The target was the putative toxin RelG from Desulfobacteraceae.

Target sequence: MYRVSFTPVAAEMFHSLHPDIRKEIKAATKELYNNPWLGKHLEDCLASFYSLRVKRYRIIYKVDNEKRIVVVCAIGHRRDVYDVASELL

Starting nanobody, numbered sequentially along the chain: QVQLVESGGGLVQPGGSLRLSCAASGITGLVVAMGWYRQAPGKQRELVARSALDLGIDYADSVKGRFTISRDNDKSTVYLQMNSLKPEDTAVYYCNIETYDRRTRRVSESWGQGTQVTVSS

Predicted structure:
């Protein structure tokens, strides 16, 4: 299937989350092993990213389909995470 | 350039144990995952064990409870402890490292040359 990895930025953001939501984020992230297309493909300047919803939080990731690798680039509250994602461009 | 050297393979009787080592050198990015894969004759390469930063360890169902992946923090070495070996575990075992390059923002992978494990009476 696919392999999934966190970037250093995503890992830092993940560890700053409340423990309850961290469990949910980790579980949702592991779903990407089987289906990397679960998230919504973003538009415009963020078109290289996908966004997977977990309650009010989002997992921002890229898919390298040739290598079957999913790279999680940012994780955070929907209010903030897209600004972080744009800074990663 | 990343270089991976596996060692510790060999011939062992059923029920025996082996410990594989993978020594990495030339790493220039952040290691985000390390793992072991295997390929038996006539079969496709399959995951055995993979340790990913913050996502934990995944084992193939066929090796759970018998194999353990671990890492030596001081030596950039990953290990695979294989206990209760079965003939079905006979394969070439490959080390894999995934590294993140902050400049390109991409994950790359590197493979070792493989080490043969043969479980036969």
């Amino acid at each position: 299937m696919y392999r999934v990895s966190f970037t250093p930025v995503a890992a830092e953001m993940f560890h700053s989350l409340h423990p309850d939501i961290r469990k949910e984020i980790k579980a949702a992230t592991k779903e990407l092993y089987n289906n990397p297309w679960l998230g919504k493909h973003l538009e415009d300047c963020l078109a290289s990213f996908y966004s997977l919803r977990v309650k009010r939080y989002r997992i921002i990731y890229k898919v390298d389909n040739e290598k079957r690798i999913v790279v999680v680039c940012a994780i955070g509250h929907r209010r903030d995470v897209y600004d972080v994602a744009s800074e990663l461009l | 350039q990343v270089q991976l050297v596996e060692s510790g393979g060999g011939l062992v009787q059923p029920g025996g144990s082996l410990r594989l080592s993978c020594a990495a050198s030339g790493i220039t990015g952040l290691v985000v995952a390390m793992g072991w894969y295997r390929q038996a004759p006539g079969k496709q390469r399959e995951l055995v064990a993979r340790s990913a930063l913050d996502l934990g360890i995944d084992y193939a169902d066929s090796v759970k409870g018998r194999f353990t992946i671990s890492r030596d923090n001081d030596k950039s070495t990953v290990y695979l402890q294989m206990n209760s070996l079965k003939p079905e575990d006979t394969a070439v075992y490959y080390c894999n490292i995934e590294t993140y390059d902050r400049r390109t923002r991409r994950v790359s992978e590197s493979w070792g040359q493989g080490t043969q494990v043969t479980v036969s009476s």

The effect of each substitution was inferred from a predicted complex, so structures and outcomes alike were computed rather than measured.

In the first trial, R50N/Y100H was predicted to weaken binding greatly. In the starting binder, Arg50 of CDR2 lay against target Arg3 and hydrogen-bonded to Ser5 and the Val4 backbone, while Tyr100 of CDR3 rested on target Thr7 and Pro8. The variant could not be placed reliably, and the starting design remained the reference.

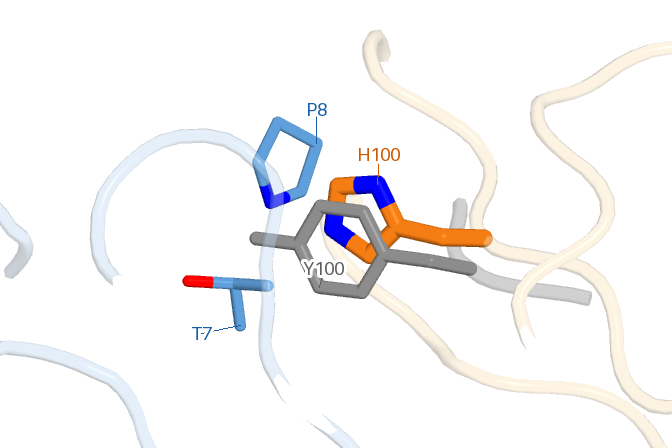
Y100H is overlaid on the reference pose near target Thr7 and Pro8, with the old side chain gray, the new one orange and target residues blue. Throughout, dashed lines are the polar contacts of just the one model drawn; the text goes by what most predictions agree on, which may be fewer bonds.

The L55I/G56L/D58E/R102Y variant outperformed the reference in silico and replaced it. Binder Gly56 had made no lasting contact, but in a shifted pose Leu56 reached target Val4, Phe6, Lys26, Lys30 and Tyr33. Its neighbor Ile55 settled against target Phe6, Ala11 and Phe14. Covering this largely nonpolar surface probably outweighed the loss of the salt bridge from binder position 58 to target Lys30, although no substitution was tested alone.

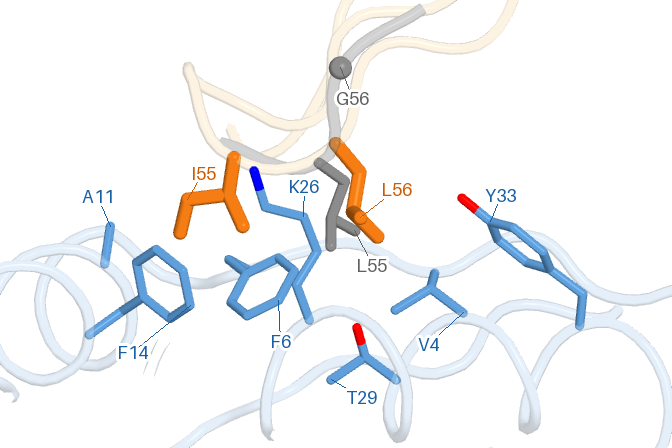
L55I and G56L are shown with target Val4, Phe6, Ala11, Phe14, Lys26 and Tyr33.

T104S/R105N was predicted to strengthen binding and was carried forward. Binder Arg105 had touched target Leu89 but also held its positive charge close to target Lys62. The neutral Asn105 stayed against that lysine, plausibly relieving repulsion. Position 104 made no persistent contact in either form.

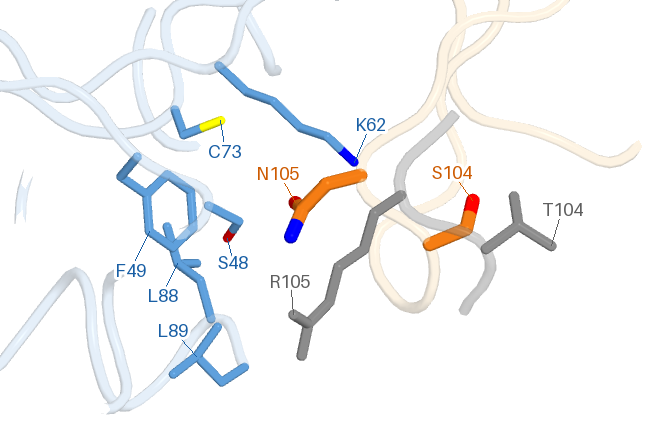
R105N and T104S appear with target residues including Lys62, Leu88 and Leu89.

With G29S/L30D in CDR1, the nanobody was predicted to bind more tightly, and it became the reference. Ser29 did not engage the target, and Asp30 lay against target Pro8 as leucine had. The benefit may have been indirect: binder Val32 gained a hydrogen bond between its backbone and that of target Phe6, and binder Leu53 met target Pro8 and Ala11.

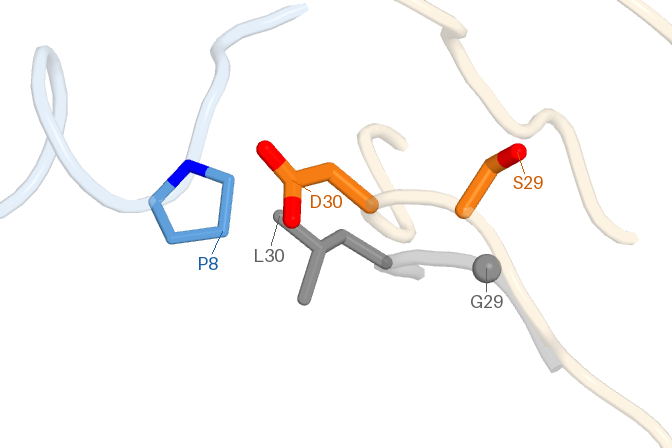
L30D and G29S are shown with target Pro8.

V32Y/R50E underperformed severely in silico and was discarded. Binder Val32 had fitted against target Ser5, Phe6 and Thr7, where a tyrosine might have been too large. Glutamate at position 50 offered a charge complementary to target Arg3, yet no dependable pose emerged, leaving the cause uncertain.

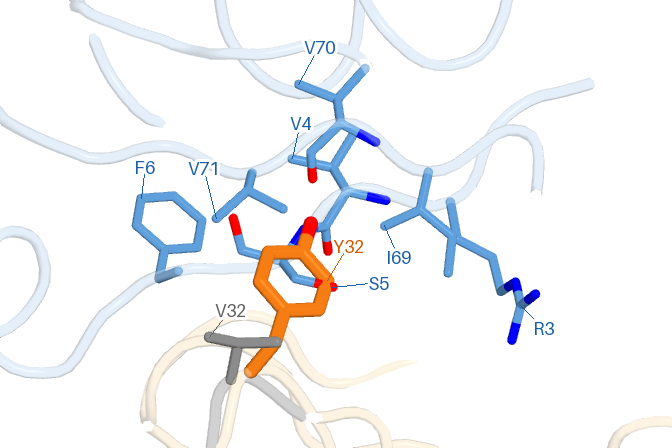
V32Y is overlaid on the reference pose beside target Arg3 to Phe6 and Ile69 to Val71.

I55T/N105Q was predicted to destabilize the complex and was not kept. Binder Thr55 preserved the backbone hydrogen bond to target Lys26 but lost isoleucine's packing against Phe6, Ala11 and Phe14, suggesting that this patch preferred a larger nonpolar side chain. Binder Gln105 also only grazed target Lys62.

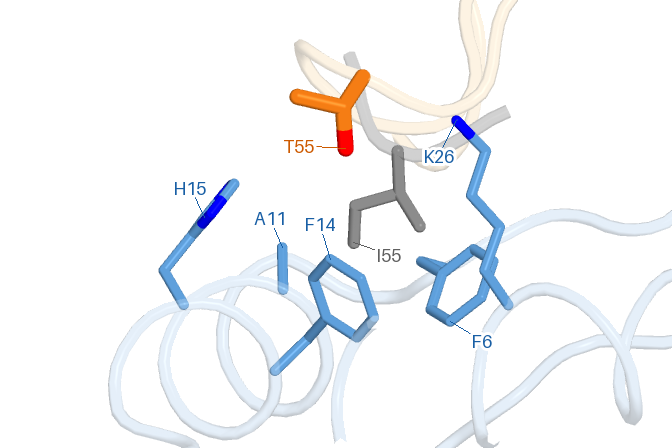
I55T is shown among target Phe6, Ala11, Phe14, His15 and Lys26.

The R50F/V107Y variant was predicted to bind far more weakly, so the reference stood. Binder Phe50 still touched target Arg3 and Val4, but its ring could not reproduce arginine's hydrogen bonds to that strand. Binder Tyr107 met target Lys67 and Ile69 while losing a backbone hydrogen bond to Asp64. Either loss could have contributed.

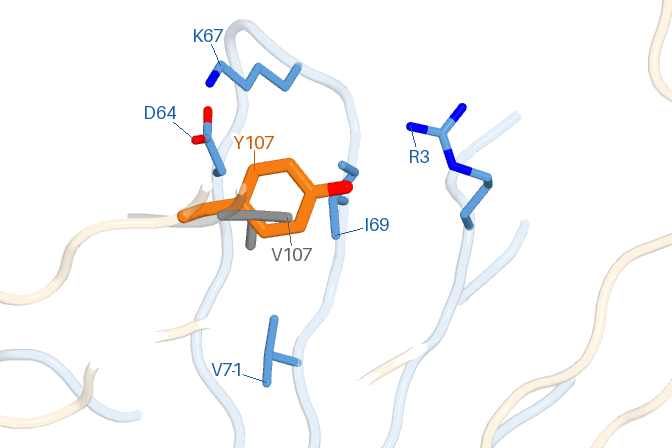
V107Y appears with target Arg3, Asp64, Lys67, Ile69 and Val71.

D30G/L53F/Y100L/Y102S left predicted binding about the same and was not adopted. Binder Phe53 added target Thr7 to the surface that leucine had covered. Replacing the two CDR3 tyrosines, however, removed hydrogen bonds to target Lys62 and Thr7, and binder Gly30 scarcely reached target Pro8. Gains and losses may have canceled, or these contacts may have mattered little.

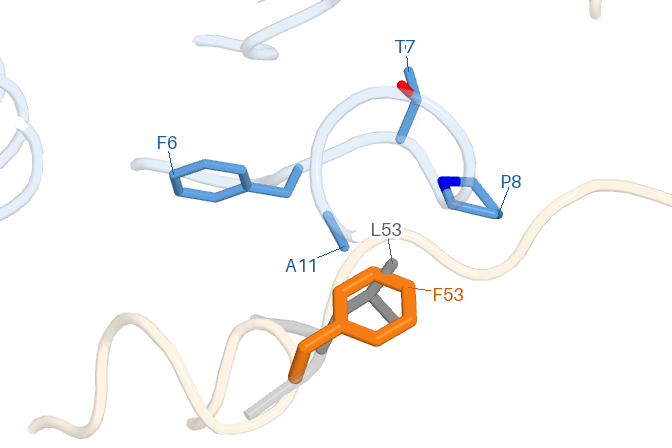
L53F is shown against target Phe6, Thr7, Pro8 and Ala11.

E98L/R103G was predicted to stabilize the complex, giving a new reference. Binder Glu98 had formed a salt bridge with target Arg3 and a hydrogen bond with Ser5, and Leu98 exchanged both for packing against target Ile69. Burying a carboxylate costs it hydration, so a nonpolar residue may have suited this site better. Position 103 had no stable contact, though glycine could have altered the loop.

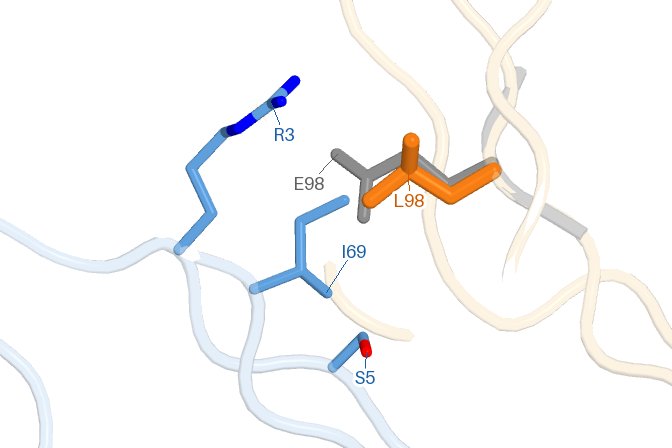
E98L is shown with target Arg3, Ser5 and Ile69.

A large predicted weakening of binding followed V32H/Y102V, which was set aside. Valine at 102 could not supply tyrosine's hydrogen bond to target Thr7, and histidine again put a ring at binder position 32, where the two backbones met. Crowding was plausible, but without a credible pose it remained conjecture.

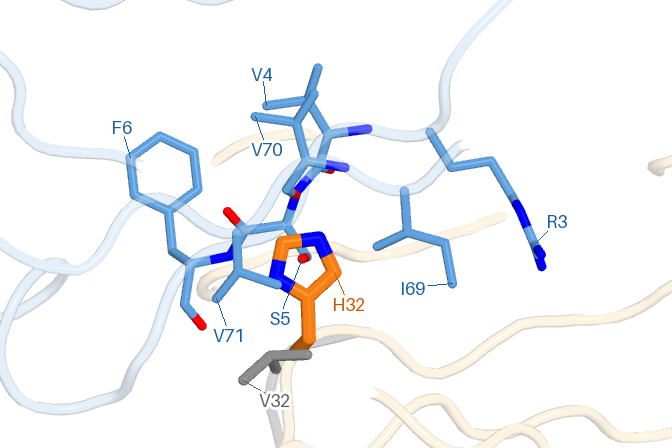
V32H is superimposed on the reference pose near target Arg3 to Phe6 and Ile69 to Val71.

D30L/L98E underperformed by a wide margin in silico, and the reference was retained. Binder Glu98 recovered its bonds to target Arg3 and Ser5 but left Ile69. Binder Leu30 still touched target Pro8, yet the backbone bond between binder Val32 and target Phe6 disappeared. These reversions mirrored two earlier gains and suggested that a salt bridge could not make up for a poorer fit.

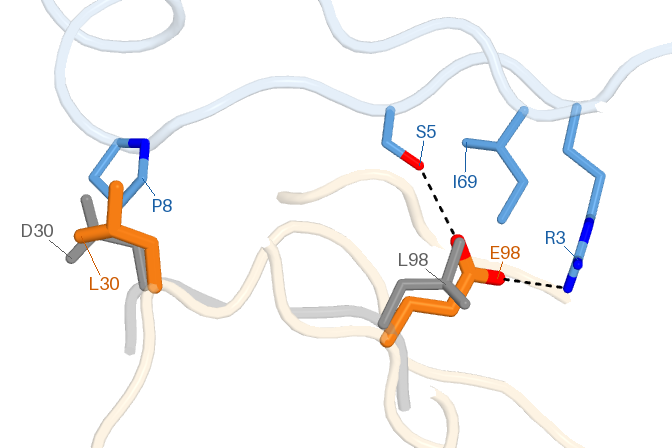
L98E and D30L appear with target Arg3, Ser5, Pro8 and Ile69.

L56N/Y100F/Y102I/V107I was predicted to destabilize the complex markedly and was dropped. Binder Asn56 touched target Phe6 and hydrogen-bonded to Tyr33, but gave up leucine's contacts with Val4, Lys26 and Lys30. The substituted CDR3 residues all remained against the target, although Ile102 lacked the hydrogen bond to target Thr7. Lost nonpolar coverage at position 56 was a likely, though not isolated, cause.

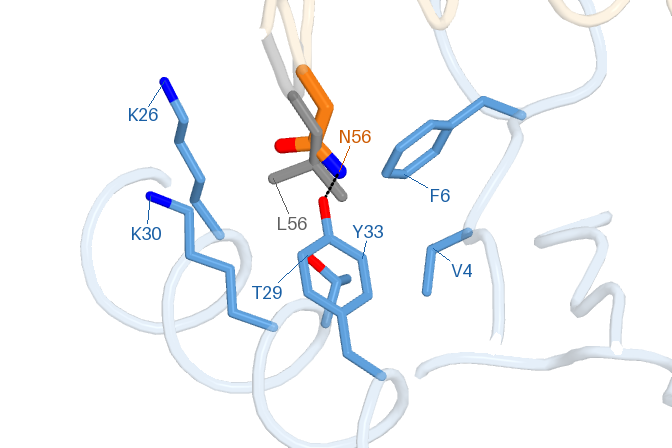
L56N is shown with target Val4, Phe6, Lys26, Thr29, Lys30 and Tyr33.

The nanobody bearing A52P/V107I was predicted to bind much more weakly and was rejected. Binder Pro52 still met target Ser5, and binder Ile107 kept valine's partners, target Asp64, Ile69 and Val71. Although binder Tyr100 lost touch with target Cys73, the contacts did not explain so large an effect.

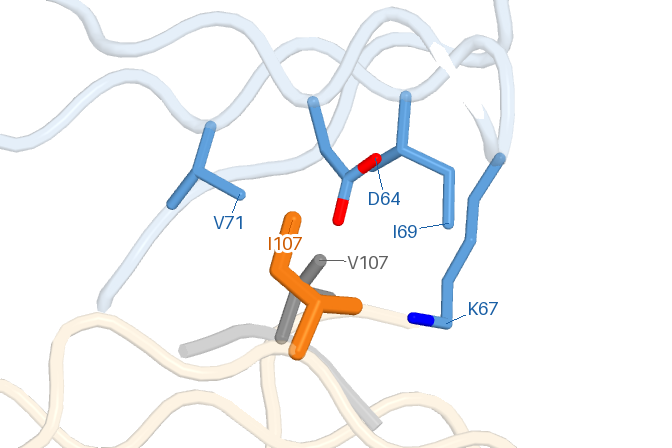
V107I is shown beside target Asp64, Lys67, Ile69 and Val71.

A33Q/N96E performed about as well as the reference in silico and did not replace it. Both binder positions had only brushed the target. Now Gln33 hydrogen-bonded to target Arg3 and the Val4 backbone, and binder Glu96 formed a salt bridge with that arginine. These gains were perhaps offset as binder Arg50 lost its own bond to target Val4 and came close to the like charge of Arg3.

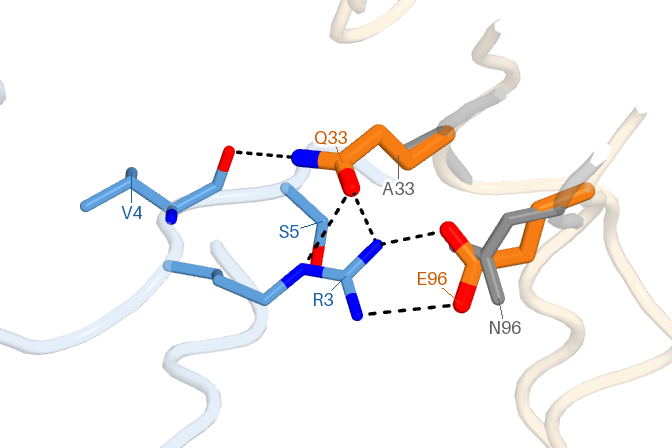
A33Q and N96E appear with target Arg3, Val4 and Ser5.

L56G/V107R was predicted to weaken binding sharply and was not retained. It removed the binder leucine that had spanned target Val4, Phe6 and Tyr33, and put a long, charged side chain where valine had met target Ile69 and Val71. Both nonpolar contacts may have suffered, but the pose was too uncertain to tell.

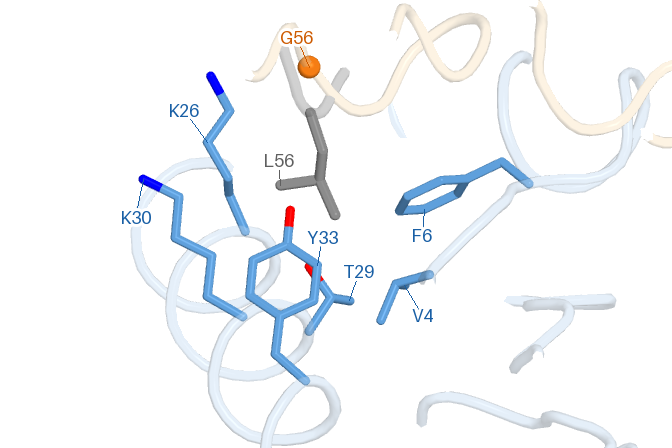
L56G is overlaid on the reference pose among target Val4, Phe6, Lys26, Thr29, Lys30 and Tyr33.

A52P/L56M/N96I/L98F underperformed the reference in silico. Binder Met56 kept all of leucine's partners and added target Thr29, whereas binder Phe98 lost the contact with target Ile69. In the binder, Pro52 only skimmed the target strand and Ile96 made no lasting contact. The loosening at positions 52 and 98 seemed the likelier explanation.

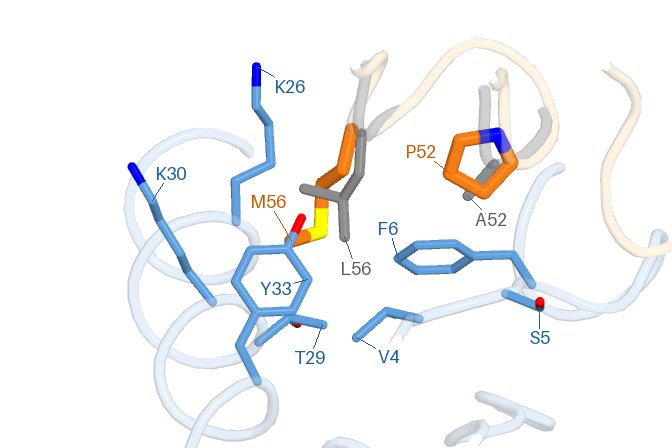
L56M and A52P are shown with target residues including Val4, Ser5, Phe6, Thr29 and Tyr33.

The best design overall was therefore the reference established by E98L/R103G. It carried G29S/L30D/L55I/G56L/D58E/E98L/R102Y/R103G/T104S/R105N, had a confidently modelled interface, and was predicted to bind far more tightly than the starting nanobody.

Final sequence: QVQLVESGGGLVQPGGSLRLSCAASGITSDVVAMGWYRQAPGKQRELVARSALDILIEYADSVKGRFTISRDNDKSTVYLQMNSLKPEDTAVYYCNILTYDYGSNRVSESWGQGTQVTVSS

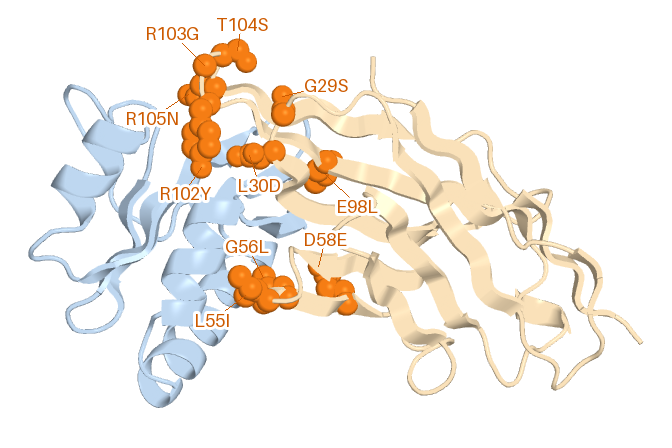
The final complex is shown with the target pale blue, the binder pale orange and the side chains that differ from the start as orange spheres.

Against RelG, the predictions favored nonpolar coverage around the target strand running from Arg3 to Phe6. In the binder's CDR2, Leu53, Ile55 and Leu56 covered target Phe6 and the adjoining helices. In CDR3, the aliphatic Leu98 and Val107 met target Ile69, while the binder's Tyr100 and Tyr102 added contacts that appeared more replaceable. Along the strand itself, the preferred binder residues were a compact Val32, a small Ala52 and a hydrogen-bonding Arg50. Designs also fared better with aspartate than leucine at position 30, and with neutral Asn105 beside target Lys62.

The predictions disfavored variants with rings at binder position 32, replacements of Arg50, proline at 52, polar residues at 55 or 56, glycine at 56, or anything tried that was larger than valine at 107. Additional salt bridges to target Arg3, beyond the one from binder Glu109, brought no evident advantage. Because every trial combined substitutions, each of these preferences remained an inference.